A binder for the ArnR1-like winged helix-turn-helix domain-containing protein from Archaea has to cover a mixed surface, where greasy helical faces lie beside an arginine-rich loop and charged side chains. The chemical problem is to bury the hydrocarbon without crowding it or leaving polar groups stranded.

The target sequence is: MNIRLEENGELPATKPGVSRRRRSWHDILLRILKTAQKGERKTRMMKAVGMSYSQLMRYLSALKEADFISEKSGVWKTTKKGFHVIEACEICQRLVEEVS

The starting design, a 63-residue minibinder with two helices, is: MNKELLEILIEELNYIIEVIAIVKKEMKKSGKKKSKELKKELKKLETLEKIFKEVIEKLKKNQ

Structure prediction before any mutation:
């Protein structure tokens, strides 16, 4: 039996931590964008991220609409905006660790 | 509209805003060299904040 959250998804959080609920979706977003940085096909992304085709396509569709990823001839590639998402997460984690 | 993605982006935006506040506080406590280095990172974070706000608004309107 674990720590009871108030079911609001707020950080249970240790000093610099993020919530575990956020980690799940956040991690998926980051893994997709990182996997596609140099261009990647859907089947390899499915394996790299560990999700079904239908789940991956939902994320890819939304990420494409947000202009975080683009698609050309079956190759999905993280856009400059998508790279900013990756950078934000990495910069935030690094700075929090350095400042703390 | 993909509500899951929107929620993730909003959570990330809130995190970016929180880290910006932390960095600004550290800049006030730091010497000139460290403060200038932190300012470069801060500019990146502020650009990302703007990008996230714009994307979130676009996704809400594209509903």
């Amino acid at each position: 039996m674990n720590i009871r959250l108030e079911e609001n998804g707020e950080l249970p959080a240790t000093k610099p931590g993020v919530s575990r609920r956020r980690r799940s979706w956040h991690d998926i977003l980051l893994r997709i964008l990182k996997t596609a940085q140099k261009g990647e096909r859907k089947t390899r992304m499915m394996k790299a991220v560990g999700m079904s085709y239908s789940q991956l396509m939902r994320y890819l569709s939304a990420l494409k609409e947000a202009d975080f990823i683009s698609e050309k001839s079956g190759v999905w590639k993280t856009t400059k905006k998508g790279f900013h998402v990756i950078e934000a997460c990495e910069i935030c984690q690094r700075l929090v660790e350095e400042v703390s | 509209m993909n509500k899951e993605l929107l929620e993730i982006l909003i959570e990330e935006l809130n995190y970016i805003i929180e880290v910006i506040a932390i960095v600004k506080k550290e800049m006030k406590k730091s010497g000139k060299k460290k403060s200038k280095e932190l300012k470069k990172e801060l500019k990146k974070l502020e650009t990302l904040e703007k990008i996230f706000k714009e994307v979130i608004e676009k996704l809400k309107k594209n509903q």

All structures and effects on binding here are computed, and none has been tested in an experiment. Each variant is built on the reference, meaning the best design so far, and compared with it. Mutations always refer to the binder.

N2S+E11I is level with the starting design by the score. Near the binder's N-terminus, S2 gains a hydrogen bond to target E65, and in the first helix I11 rests against target R22, which the glutamate only grazed. Binder E26 meanwhile loses target V99. The changes bring no net gain, and neither mutation is kept.

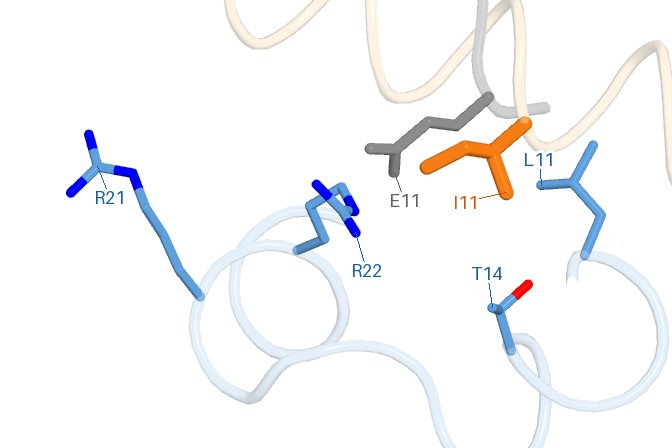
E11I near target R21 and R22, with the old side chain in gray, the new one in orange and target residues in blue. Here and below, any dashes link polar atoms that lie close in one sampled model; the text follows the consensus of the predictions, so the two can differ.

V23A is superior by the score and becomes the reference. The valine in the first helix leaned on target L95, which alanine hardly reaches. The binder shifts, and its second helix gives up contacts with target L95 and A66 while gaining others with V85, A88 and I91. The smaller side chain may let the helices settle more comfortably.

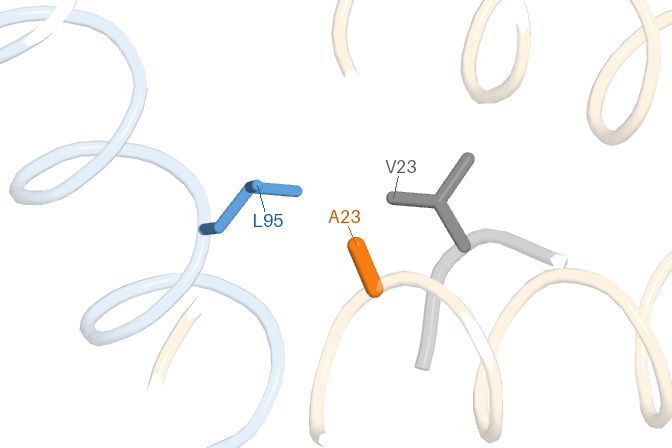
V23A beside target L95.

Y15I comes out inferior by the score. The tyrosine extends from the first helix to target R22 and C92, whereas isoleucine finds no lasting partner. A short, branched side chain apparently cannot span the distance that the ring covers, so tyrosine stays.

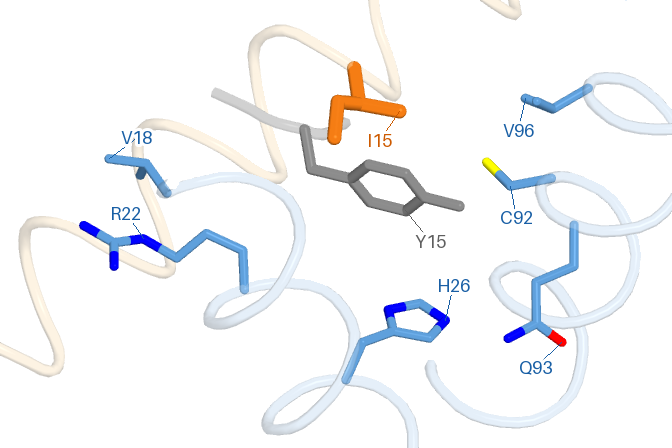
Y15I among target R22, H26, C92 and Q93.

With Y15K+K44N, the design is far inferior by the score. The pair removes the same ring along with a second-helix lysine that lies against target I91 and forms a salt bridge to E87. No reliable binding arrangement emerges from the model, so the damage cannot be traced to either change.

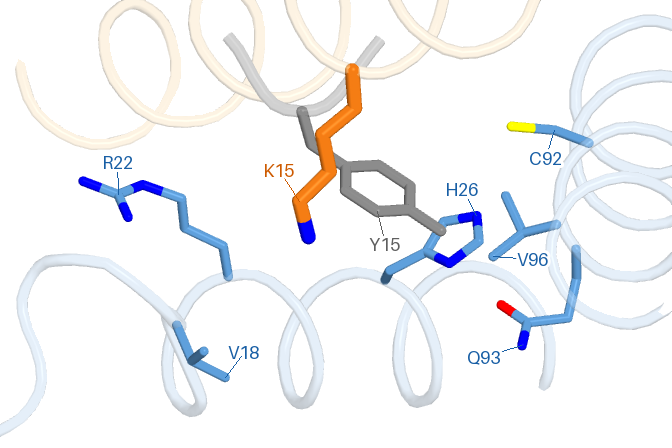
Y15K near target R22, H26 and C92.

L45M is inferior by the score and is dropped. In the second helix, leucine covers target A88 and I91, while the longer methionine covers I91 and C92. The binder moves, and its F52 loses target F68. In these surroundings, the extra reach may disturb the fit farther along the helix.

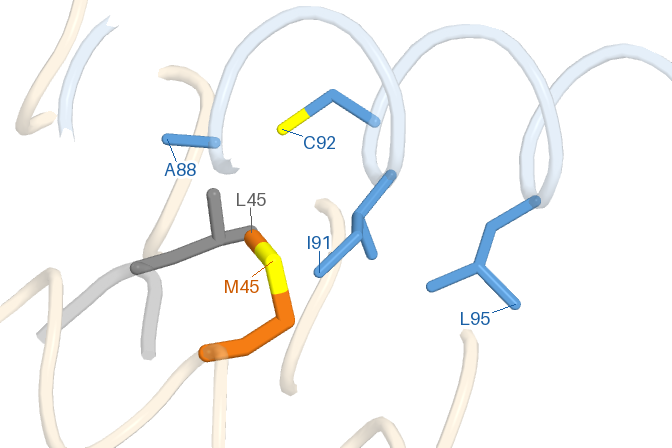
L45M facing target A88, I91, C92 and L95.

L5F+I8R+K58R proves superior by the score, and all three mutations are carried forward. Early in the first helix, leucine reached only target A62, but F5 spreads across W25, A62, L63 and A66, a hydrophobic patch well suited to a ring. Binder R8 keeps the isoleucine's contact with target W25 and adds a hydrogen bond to the backbone of R21. On the second helix, the lysine had no regular partner, and R58 now hydrogen-bonds to the backbone of target E65 and A66. Both arginines approach positive charges, target R21 and K81 respectively, though binder E54 gains a salt bridge to K81. Any of the three could account for the gain.

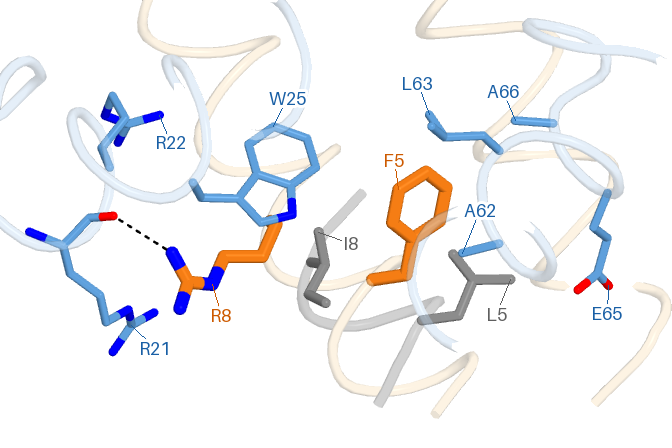
L5F and I8R with target R21, W25, A62, L63 and A66.

E12Q leaves the score essentially unchanged and is not adopted. The first-helix glutamate makes a salt bridge to target R22 and a hydrogen bond to H26, while neutral glutamine simply lies against W25 and H26. Packing seems able to stand in for charge here.

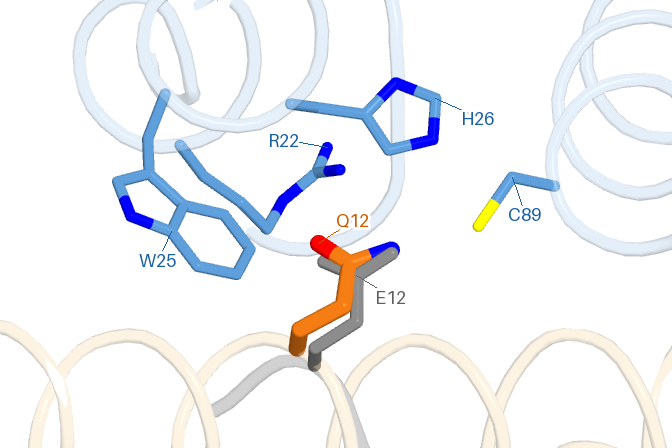
E12Q beside target R22, W25 and H26.

M1L+E11M+L59A is far inferior by the score. In the reference, binder M1 and E11 only brush target R58 and R22, and L59, late in the second helix, rests on target E65. The variant has no dependable modeled placement, and these modest contacts do not explain so large a drop.

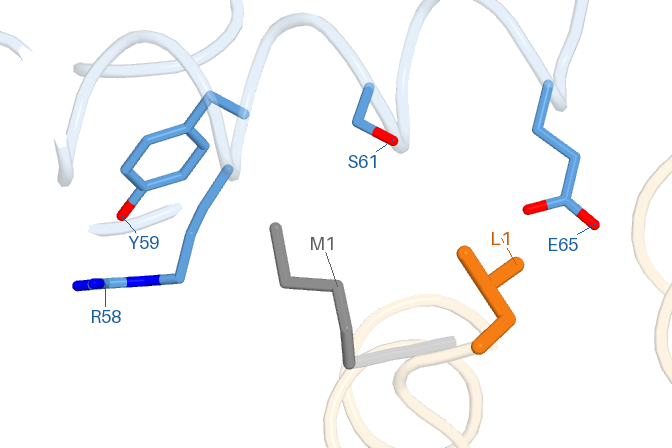
M1L, laid onto the earlier design's pose, near target R58, Y59 and E65.

L9F also lands far inferior by the score. The first-helix leucine scarcely meets target W25 and F68, while phenylalanine presses on W25, A62, L63 and A66, the very patch that binder F5 occupies. The binder shifts, with F5 leaving A66 and reaching target R58 and Y59. Binder E12 loses its salt bridge, and V19 loses target L95. The two rings probably compete for one site, so more local contact makes a poorer overall fit.

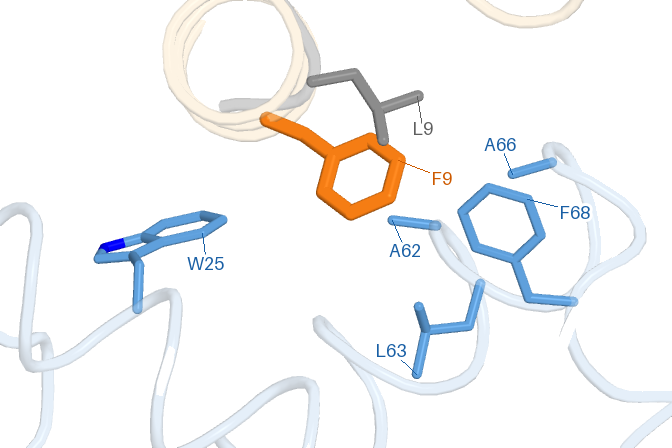
L9F, with the old binder laid onto the new pose, near target W25, A62, L63 and A66.

For R8M+E11F+K34N, the result is inferior by the score. Binder M8 retains target W25 but cannot make the arginine's hydrogen bond to the R21 backbone. In the second helix, N34 gives up a salt bridge to target E98, along with an unfavorable approach to R94. Binder F11 gains target V18 and R22, but that packing may not repay the lost polar interactions.

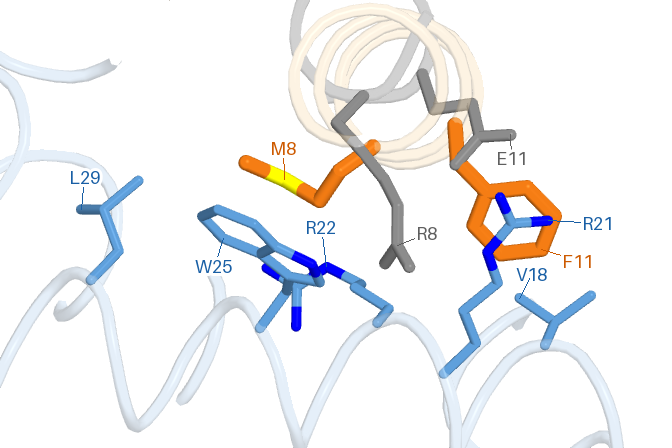
R8M and E11F near target V18, R21, R22 and W25.

F52L is superior by the score and joins the reference. The second-helix phenylalanine sat against target F68, which leucine only skims. The contacts do not explain the gain, although a smaller hydrophobic residue might fit more easily between the helices.

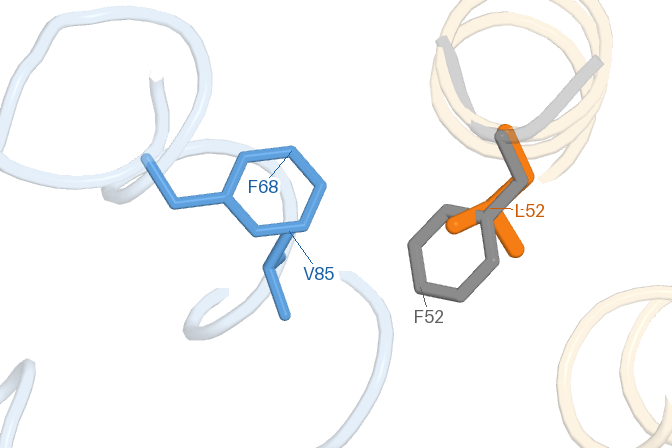
F52L next to target F68 and V85.

V19G+L45M is superior by the score, so both mutations stay. Glycine in the first helix all but vacates the valine's place against target C92 and L95, and M45 reaches both from the second helix while keeping I91. Binder I16 gains target A88 and C92, and Y15 gains V96, although the K34 salt bridge disappears. Since L45M alone was unfavorable earlier, glycine plausibly makes room for methionine, enough to offset its usual cost in a helix. That remains an inference, because other positions have also changed in between.

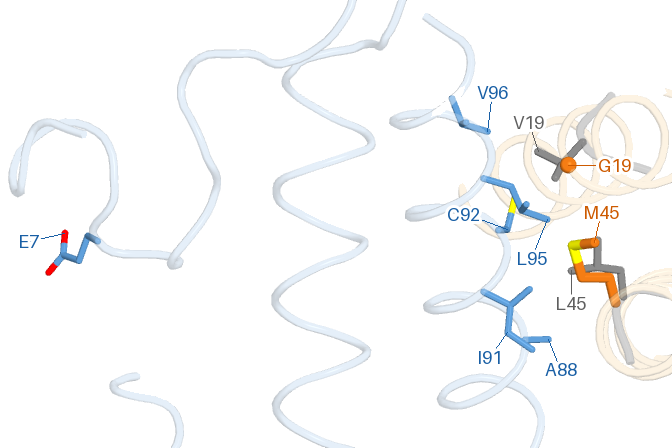
L45M and V19G around target A88, I91, C92 and L95.

I16V+I22L+I51T turns out far inferior by the score. In the first helix, V16 loses target A88 and nearly loses C92, while L22 keeps V96 and V99 but lets go of L95. In the second, T51 retains only faint contact with target F68 and K81, where isoleucine lay against both and H84. Packing thins at all three sites, a likely cause of the drop, though their shares are unknown.

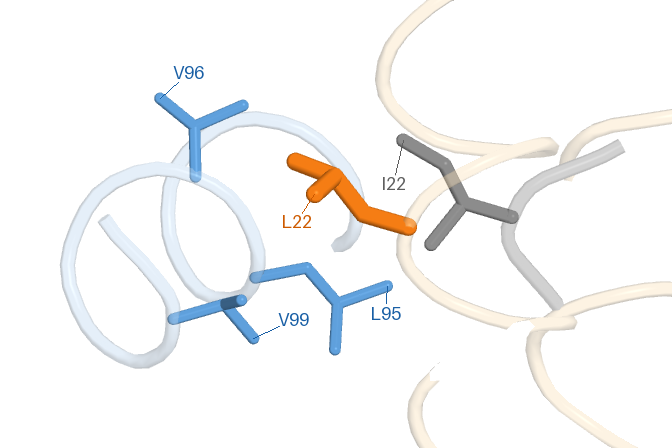
I22L against target L95, V96 and V99.

Y15F+T47S+L48K is far inferior by the score as well. It strips the hydroxyl from a tyrosine touching target R22, C92, Q93 and V96, trims the threonine beside H84, and puts a charge where leucine covered V85 and A88. Burying lysine on that nonpolar surface is a plausible problem, but the model offers no trustworthy complex in which to check.

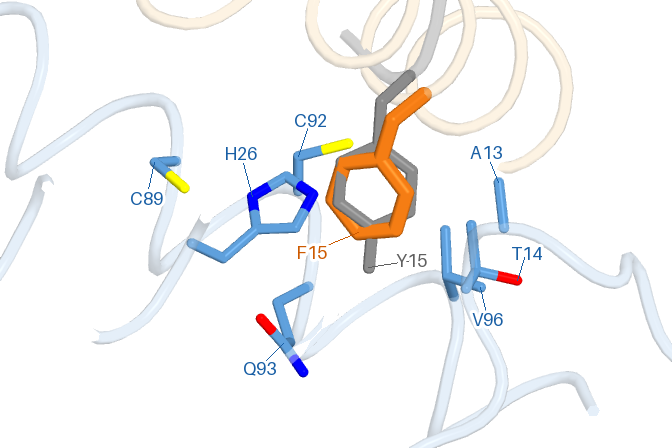
Y15F near target H26, C92, Q93 and V96.

E12I+E26M+L48G roughly ties the reference by the score and is set aside. Binder I12 trades the glutamate's polar bonds for packing on target H26. Late in the first helix, M26 reaches target L95, where glutamate merely grazed V99. Binder G48 nearly abandons target V85 and A88, so gains and losses may cancel.

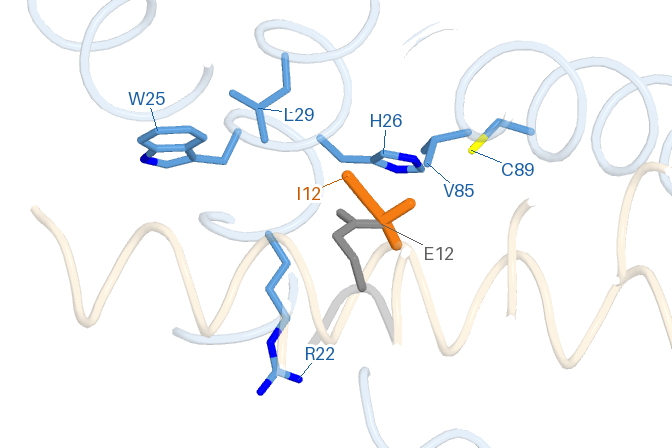
E12I near target R22, W25, H26 and C89.

E12I+E26M+V55T is superior by the score and becomes the reference. Binder I12 lies against the rings of target W25 and H26, and M26 again meets L95. In the second helix, T55 keeps the valine's contact with target A66 but loses F68. Binder E11 gains a salt bridge to target R23 and contact with W25, which F5 relinquishes. The advantage over the previous variant could come from keeping L48, adding T55, or both.

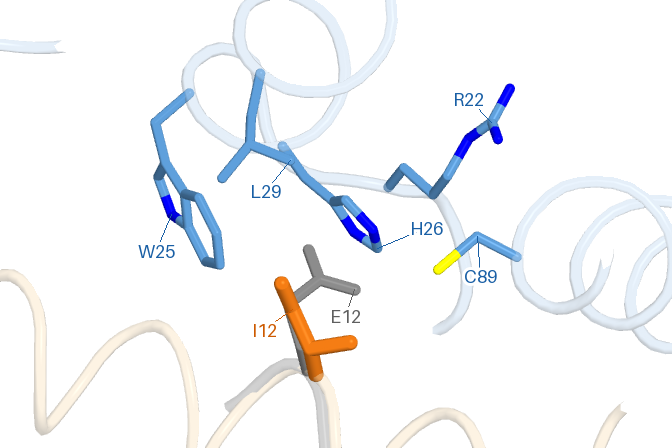
E12I with target R22, W25, H26 and L29.

The best design overall therefore carries L5F+I8R+E12I+V19G+V23A+E26M+L45M+F52L+V55T+K58R. It is far superior to the start by the score, and its interface is predicted with confidence.

Its sequence is: MNKEFLERLIEILNYIIEGIAIAKKMMKKSGKKKSKELKKELKKMETLEKILKETIERLKKNQ

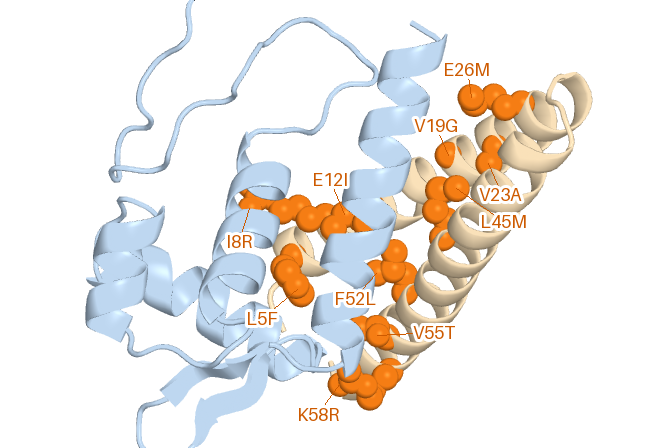
The final complex, with the target in pale blue, the binder in pale orange and side chains that differ from the start as orange spheres.

The predictions favor a continuous hydrophobic face along the target helix running from H84 to V99, supplied by binder I16, I22, M26, M45, L48 and I51. Small residues at binder positions 19 and 23 appear to give that face room, and leucine is preferred to phenylalanine at 52. Position 15 favors tyrosine, which in the final model reaches target R22, H26 and C92 and hydrogen-bonds to Q93. Binder F5 covers target A62, L63 and A66, while position 12 needs no charge to sit against W25 and H26.

Around this core, the favored design uses binder R58 to reach the target backbone, and pairs binder E11, E18, E41 and K44 with target R23, R20, R94 and E87, respectively. The predictions argue against a second ring at position 9, isoleucine at 15, and thinning several hydrophobic contacts at once. More tentatively, they discourage lysine at 48, and methionine at 45 while valine still fills position 19.